The target was a LytTR family transcriptional regulator from Coprobacillaceae, and the sequence used may be one domain of it. The binder was a nanobody of 112 residues. Everything described here, structures and binding effects alike, was predicted by computation, and nothing was measured.

Target sequence: MIKISFKCSESISEQIKKYLKNNPYIEYVDENQLDSQSVIIILINTIEDLHRAINLKGKYHSDMICVVDDETYMFDLLDIKPVLFMKNPCTEDDLSQMFDFFEMKNNNLDYYIEFKTSYSHIRLCAKTIMYIESYGHNLVVHSEQASFVVREKLSDAFFKLQPYGFIQTHKSFVVNKSFIYKKTSHEIILNDSTQIPIGKTFKKLLKI
Starting nanobody: EVQLVESGGGLVQAGGSLRLSCVASGITIKNHIMAWYRQPPGNERDWVATIIGTDPDYADSVKGRFTVSRDNAKNTLYLQMNSLEPEDTATYYCWDLKGDIWGQGTLVTVSS

Predicted structure:
């Protein structure tokens, strides 16, 4: 999940939320939940706003998107190294660039997902998981380096992974879209040539 | 090589004063946005003060007791700390925003 905190007007925050509403990897949080992987969207109109942006940057080292009315603080803001500037009011071009930034950021972040095993728990980076198959009361989680047996329902694993680009292709299979080489009418073929079946009830959801 | 080196920390009794210095080398800090942070033992790093040009801002916990200033001729940032309290005990770091450079820190211990 990409955590976003707003330091701006409700009209700006609602416009941005509306634009991002179909992005399952985004979570809106308060300042106390920020970290270095978070994003702060902040309106800069006053010297006090600039001080706040600098404080937050030094404390959390989060990415910043600066919304500005004009160029009054632009040189100072360049030193913050914001990932984007957006105008107030935000233009369609601004929002499109913001969307592209979030897509790129999601692809580069390491998200760790915890799975229950018979005796303990394991944590796996979501982007390294290729697919999961159901096996009795267990799942086999196939990652790039190894396979892991976990004691969870496929539906519970899918719920945790869905925000990170996973799809269900079969009653017994959940697949990471980033590893798909091609799709046919009957199967998904992964980059390593692994063949994953497509169930009849899933073909409509996969738009095959 | 670009460095920020803090100094002036030490042991001081409550109610006392210290002046911290942050000397920059390899860069000129004139007009840079700079800040002081502190990390109390076993705790997260907290913001203390920022200076933008000549405009300072302070955390509520230090406002009225601490003063940030800059001497461009000496390439040095200062933190004057007055009326010190045991809660001010921490390692103090200076930070240059433009370079994203932190000093190594100077320990301040305030005894009761």
């Amino acid at each position: 999940m990409i955590k976003i905190s707003f330091k701006c007007s409700e009209s700006i925050s609602e416009q941005i939320k509306k634009y991002l509403k179909n992005n399952p990897y985004i979570e809106y949080v308060d300042e106390n939940q920020l970290d270095s992987q978070s994003v702060i969207i902040i309106l800069i109109n006053t010297i006090e706003d600039l001080h706040r942006a600098i404080n937050l940057k030094g404390k959390y080292h989060s990415d910043m998107i600066c919304v500005v009315d004009d160029e009054t603080y632009m040189f100072d803001l360049l030193d913050i190294k914001p990932v984007l500037f957006m105008k107030n009011p935000c233009t369609e071009d601004d929002l499109s660039q913001m969307f592209d930034f979030f897509e790129m950021k999601n692809n580069n972040l390491d998200y760790y997902i915890e799975f229950k095993t018979s005796y303990s728990h394991i944590r796996l980076c979501a982007k390294t998981i290729m697919y999961i198959e159901s096996y009795g009361h267990n799942l086999v989680v196939h990652s790039e380096q190894a396979s892991f047996v976990v004691r969870e329902k496929l539906s519970d694993a899918f719920f945790k992974l869905q925000p990170y680009g996973f799809i269900q292709t079969h009653k017994s299979f959940v697949v990471n879209k980033s590893f798909i080489y091609k799709k046919t009418s009957h199967e998904i073929i992964l980059n390593d040539s692994t063949q994953i079946p497509i169930g009849k009830t899933f073909k409509k959801l996969l738009k095959i | 090589e670009v460095q920020l080196v803090e100094s002036g920390g030490g042991l001081v009794q409550a109610g006392g004063s210290l002046r911290l210095s942050c000397v920059a080398s390899g860069i000129t800090i004139k007009n840079h946005i700079m800040a002081w942070y502190r990390q109390p033992p076993g705790n997260e790093r907290d913001w203390v003060a920022t200076i933008i040009g000549t405009d300072p801002d302070y955390a509520d916990s230090v406002k009225g007791r601490f003063t940030v200033s800059r001497d461009n001729a000496k390439n040095t940032l200062y933190l004057q700390m007055n009326s010190l309290e045991p809660e001010d005990t921490a390692t103090y770091y200076c930070w240059d925003l433009k370079g994203d450079i932190w000093g190594q820190g100077t320990l301040v211990t305030v005894s009761s």

Residues are numbered sequentially along each chain. In its computed pose, the starting design sat on a largely helical surface of the target. Binder residues T50 and I52, in CDR2, lay against a patch formed by target residues I47, L50, H51 and I54, while D55 hydrogen-bonded to H51 and D57 packed against it. I33, in CDR1, touched I54 and D76. In CDR3, W95 covered K57 and G58, L97 reached I54, D79 and I80, and K98 packed on D79 and used its backbone to hydrogen-bond K81. Framework residues Y37 and W47 completed the contact around N55 and G58.

The first mutant carried D55N in CDR2, and its computed binding was essentially unchanged, so the starting design was kept. D55 had hydrogen-bonded to target H51; N55 did the same and also lay against I47. Asparagine is close to aspartate in size and still polar, which probably explains why losing the charge mattered little.

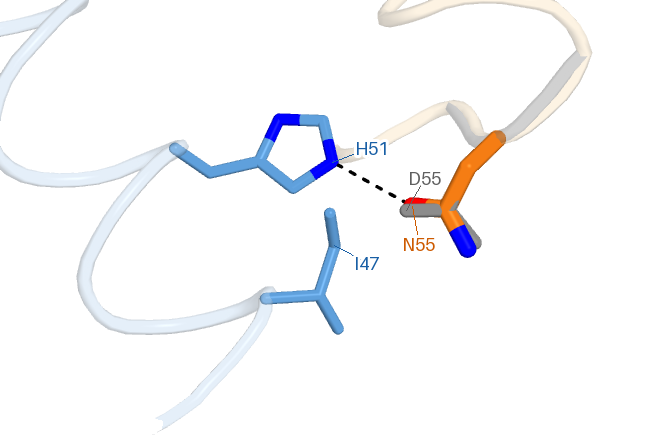
Close-up of D55N with target residues I47 and H51 in blue, the new side chain in orange and the old one in gray, the old binder being laid onto the new pose. Only one of the repeated predictions is pictured each time, with dashes for its possible hydrogen bonds; the description keeps to bonds found in a majority of the models.

The next mutation, I33W, was in CDR1. This mutant was expected to be a far weaker binder, and the starting design remained the best. I33 had packed on target I54 and D76, whereas no reliable pose was obtained for W33. Tryptophan is much larger than isoleucine, and the space beside I54 may not have accommodated it.

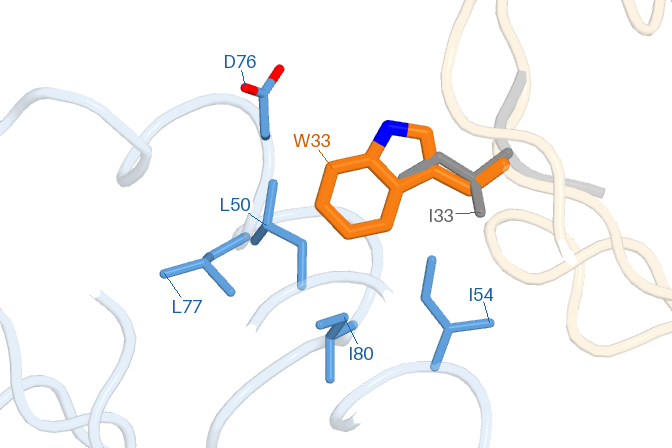
Close-up of I33W with target residues L50, I54, D76, L77 and I80.

In the D57G mutant, a CDR2 aspartate was replaced by glycine. It outperformed the starting design in silico and became the best design so far. D57 had packed on target H51, and G57 only grazed it. Elsewhere, binder D46 gained a salt bridge with target K59. The gain may reflect a preference for a small residue at position 57, although the contacts alone do not prove it.

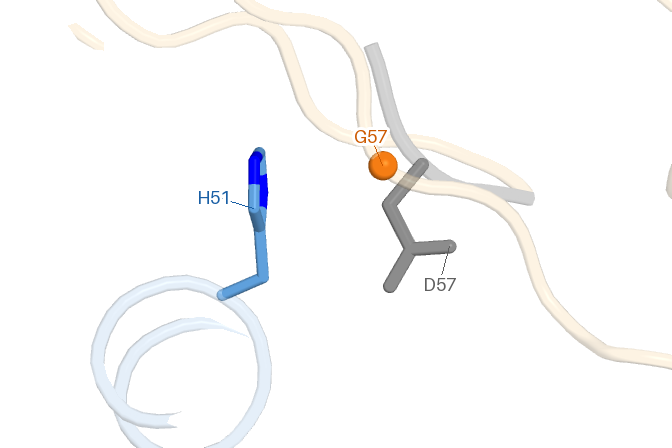
Close-up of D57G with target residue H51.

D55K was then made in the new background. By the model, this mutant was far less likely to bind, and the best design so far stood. D55 had hydrogen-bonded to target H51 and packed on I47; K55 came with no pose that could be trusted. Lysine reverses the charge and is longer, and either change could have disturbed the contact with H51.

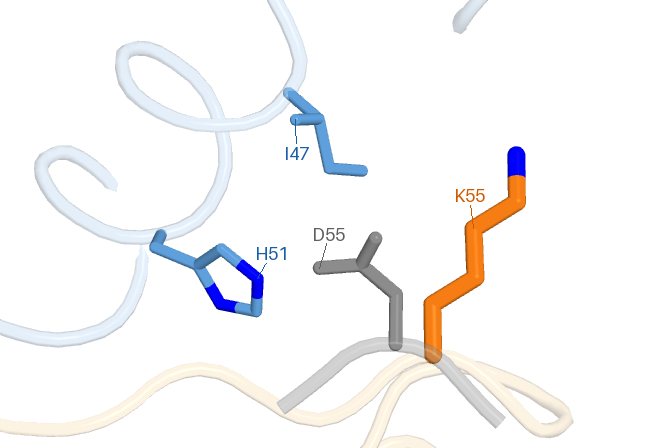
Close-up of D55K with target residues I47 and H51.

The I52Y mutant altered the centre of CDR2. Its computed binding went down sharply, and the mutation was not carried forward. I52 had been buried against target I47, L50, H51 and I54, a mostly greasy patch. The modelled position of Y52 was unreliable; a bulky ring bearing a hydroxyl was probably a poor replacement for a compact aliphatic side chain.

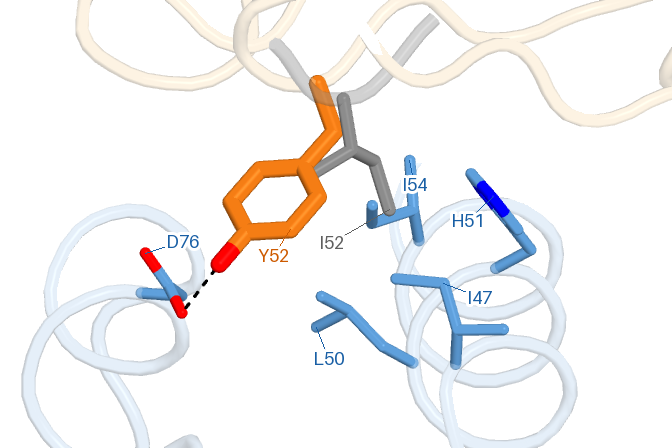
Close-up of I52Y with target residues I47, L50, H51, I54 and D76.

Two mutations, D55Y in CDR2 and K98L in CDR3, were combined next. The double mutant was expected to bind far more weakly, and the best design so far was retained. D55 had held target H51 and touched I47, while K98 had packed on D79. Neither replacement was placed with confidence. Leucine cannot offer D79 a positive charge and tyrosine is much larger than aspartate, but the trial could not separate the two effects.

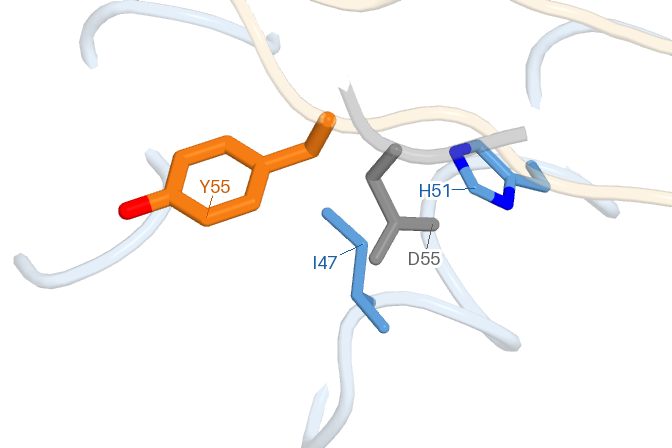
Close-up of D55Y with target residues I47 and H51.

D55N was tested again, this time alongside G57. The mutant performed about as well in silico as the best design so far, which was left unchanged. Both D55 and N55 packed on target I47 and hydrogen-bonded to H51, so a polar side chain of this size seemed sufficient with or without its charge.

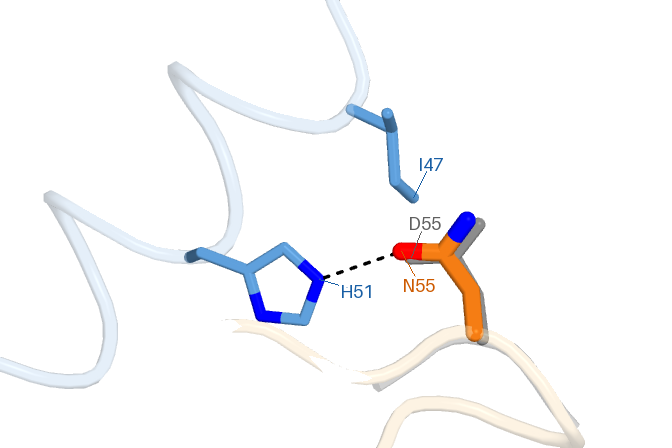
Close-up of D55N, in the background carrying G57, with target residues I47 and H51.

With G57V, the position that had become glycine received a branched aliphatic residue. The mutation was expected to hurt binding badly, and G57 was kept. G57 had made only marginal contact with target H51, and V57 could not be placed reliably. The extra bulk was the likeliest problem.

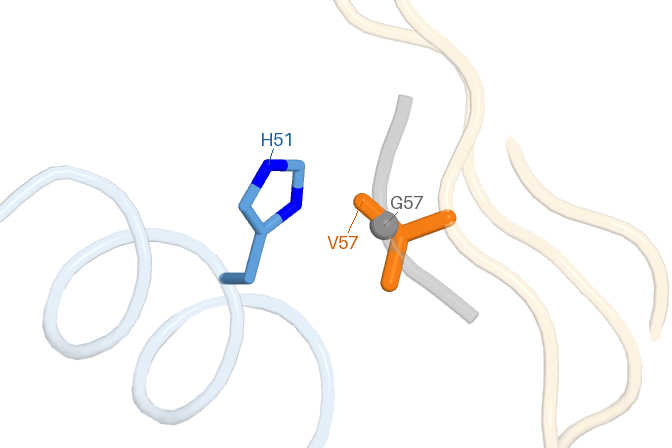
Close-up of G57V with target residue H51.

P56I in CDR2 and L97V in CDR3 were introduced together. This double mutant was expected to be a stronger binder than the best design so far and took its place. Residue 56 stayed at the edge of target H51 after the change. L97 had packed on D79 and I80, but V97 kept only D79, while I33 gained a contact with D79. These small shifts do not explain the improvement, nor can it be assigned to either mutation.

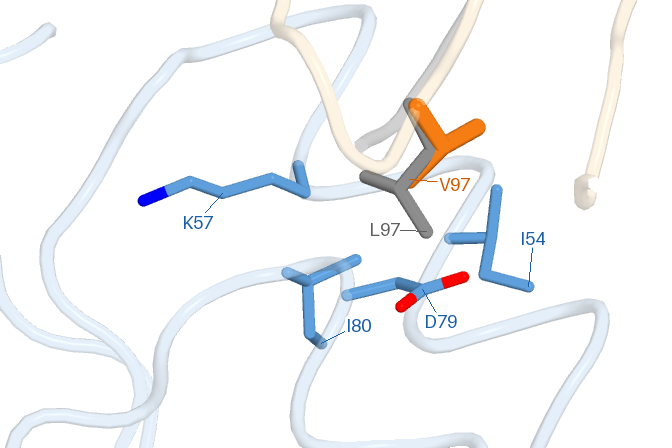
Close-up of L97V with target residues I54, K57, D79 and I80.

The following mutant paired V97N with K98L, both in CDR3. It underperformed by a wide margin in silico, leaving the best design so far in place. V97 had packed on target D79; K98 had done likewise, with its backbone hydrogen-bonded to K81. No dependable pose showed what replaced these contacts. Losing the lysine's charge near D79 may have contributed, but so may the polar residue at 97.

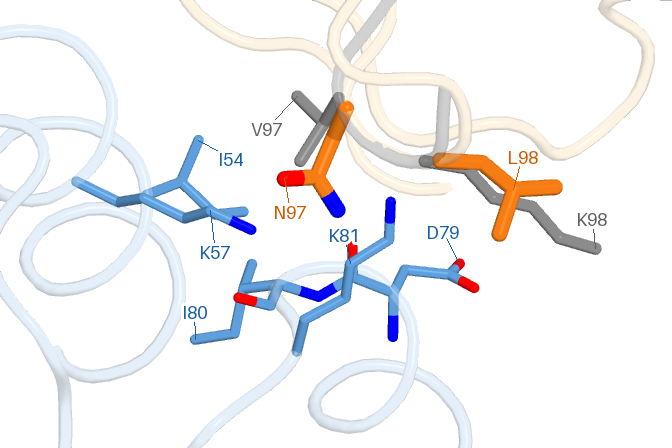
Close-up of V97N and K98L with target residues I54, K57, D79, I80 and K81.

D55N was made once more, now with I56 and V97 present. Computed binding neither rose nor fell appreciably, and D55 was retained. As before, aspartate and asparagine both packed on target I47 and hydrogen-bonded to H51, consistent with their similar size and polarity.

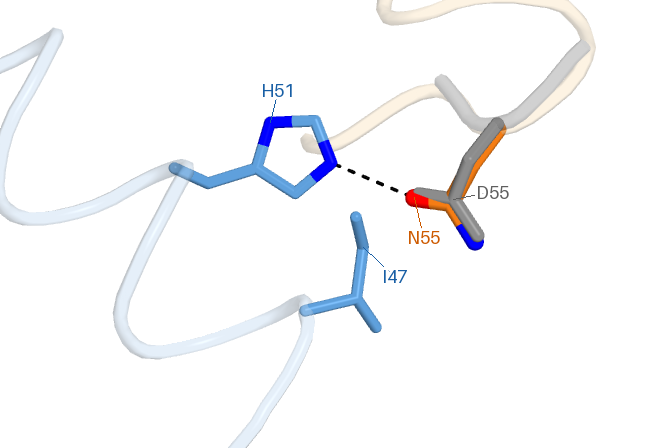
Close-up of D55N, in the background carrying I56 and V97, with target residues I47 and H51.

In T50H, a small CDR2 residue gave way to an aromatic one. The mutant was far less likely to bind, by the model, and was set aside. Yet H50 appeared to gain contacts: T50 had packed on target H51 and I54, and H50 kept both while adding N55 and a hydrogen bond to H51. The side chain of Y37 exchanged a bond to the backbone of I54 for one to N55 and lost its packing on G58. The contact list does not account for so large a drop, though the bulk of histidine may have carried a cost.

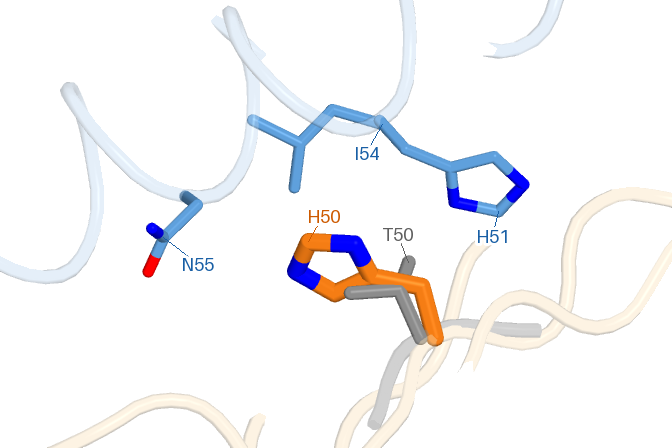
Close-up of T50H with target residues H51, I54 and N55.

I33V in CDR1 and I52Q in CDR2 were tried as a pair. Together they were expected to hurt binding severely, so both isoleucines stayed. I33 had packed on target I54, D76 and D79, and I52 on L50, H51 and I54; neither new side chain was confidently positioned. Polar glutamine probably suited the greasy patch poorly, but the contribution of I33V remained unknown.

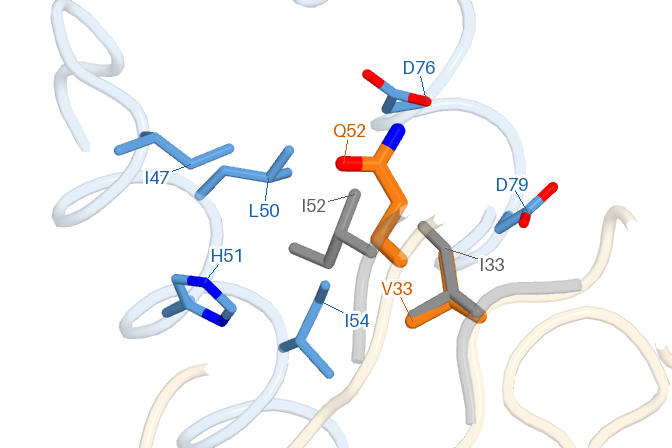
Close-up of I52Q and I33V with target residues I47, L50, H51, I54, D76 and D79, the mutant being laid onto the earlier design's pose.

The T50S mutant changed position 50 to serine. It was expected to help, and the mutant became the best design so far. T50 had packed on target H51 and I54; S50 hydrogen-bonded to H51 and still touched I54. The Y37 side chain also gained a bond to the backbone of G58 and packing on K59, and V97 regained I80. Because H50 had made the same hydrogen bond, serine's smaller size was the likelier advantage.

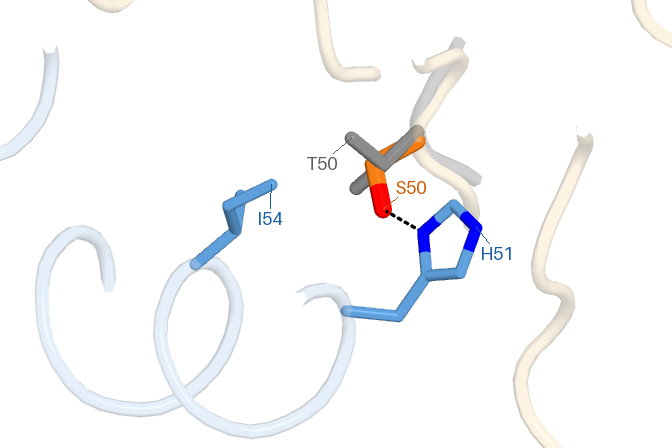
Close-up of T50S with target residues H51 and I54.

G57S revisited position 57. Computed binding held level, and the best design so far kept its glycine. The backbone of G57 had hydrogen-bonded to target H51, whereas S57 packed on that residue instead. W95 gained I54 as S50 lost it. Serine is small, which probably made it tolerable here.

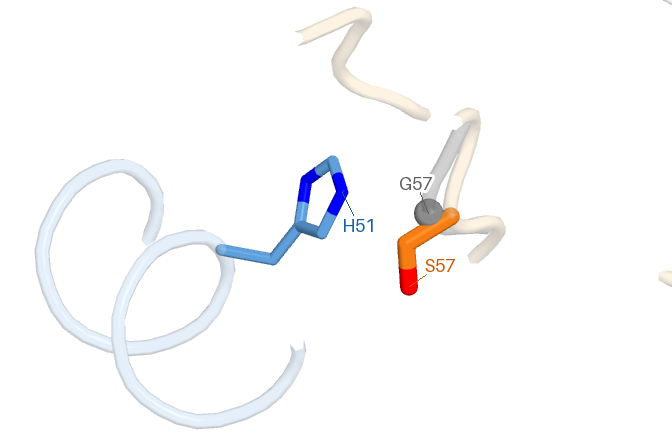
Close-up of G57S with target residue H51.

The best design overall therefore carried T50S, P56I, D57G and L97V, and it was predicted to bind far better than the starting design.

Final nanobody: EVQLVESGGGLVQAGGSLRLSCVASGITIKNHIMAWYRQPPGNERDWVASIIGTDIGYADSVKGRFTVSRDNAKNTLYLQMNSLEPEDTATYYCWDVKGDIWGQGTLVTVSS

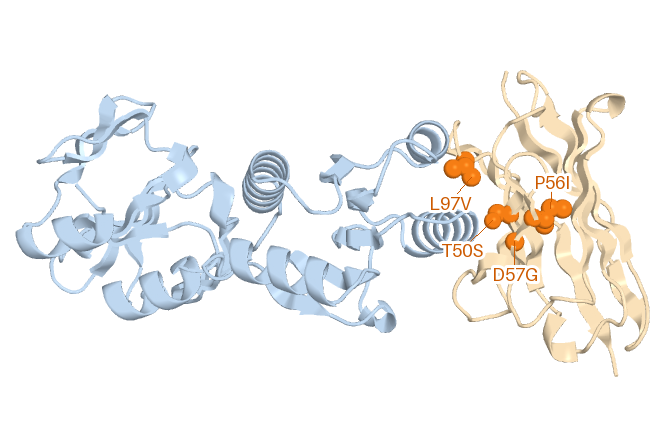
The whole final complex, with the target in pale blue, the binder in pale orange and the side chains that differ from the start as orange spheres.

Taken together, the predictions favored a binder that set a compact, greasy side chain at position 52 against target I47, L50, H51 and I54; isoleucine served, while tyrosine was strongly disfavored. Isoleucine also suited position 33, where tryptophan did not. Valine at 33 and glutamine at 52 failed only as a pair. Beside H51, position 55 called for a short polar side chain, with aspartate and asparagine interchangeable and lysine to be avoided. Position 57 favored glycine or serine over aspartate, and valine was poor. At position 50, serine was preferred to threonine, and histidine was to be avoided despite its added contacts. In CDR3, valine at 97 was acceptable and lysine at 98 was worth keeping near D79, but both lessons rest on combined mutations. Framework residues Y37, R45, D46, W47 and W102 also touched the target around N55 to H61; they were never varied, so their importance remained untested.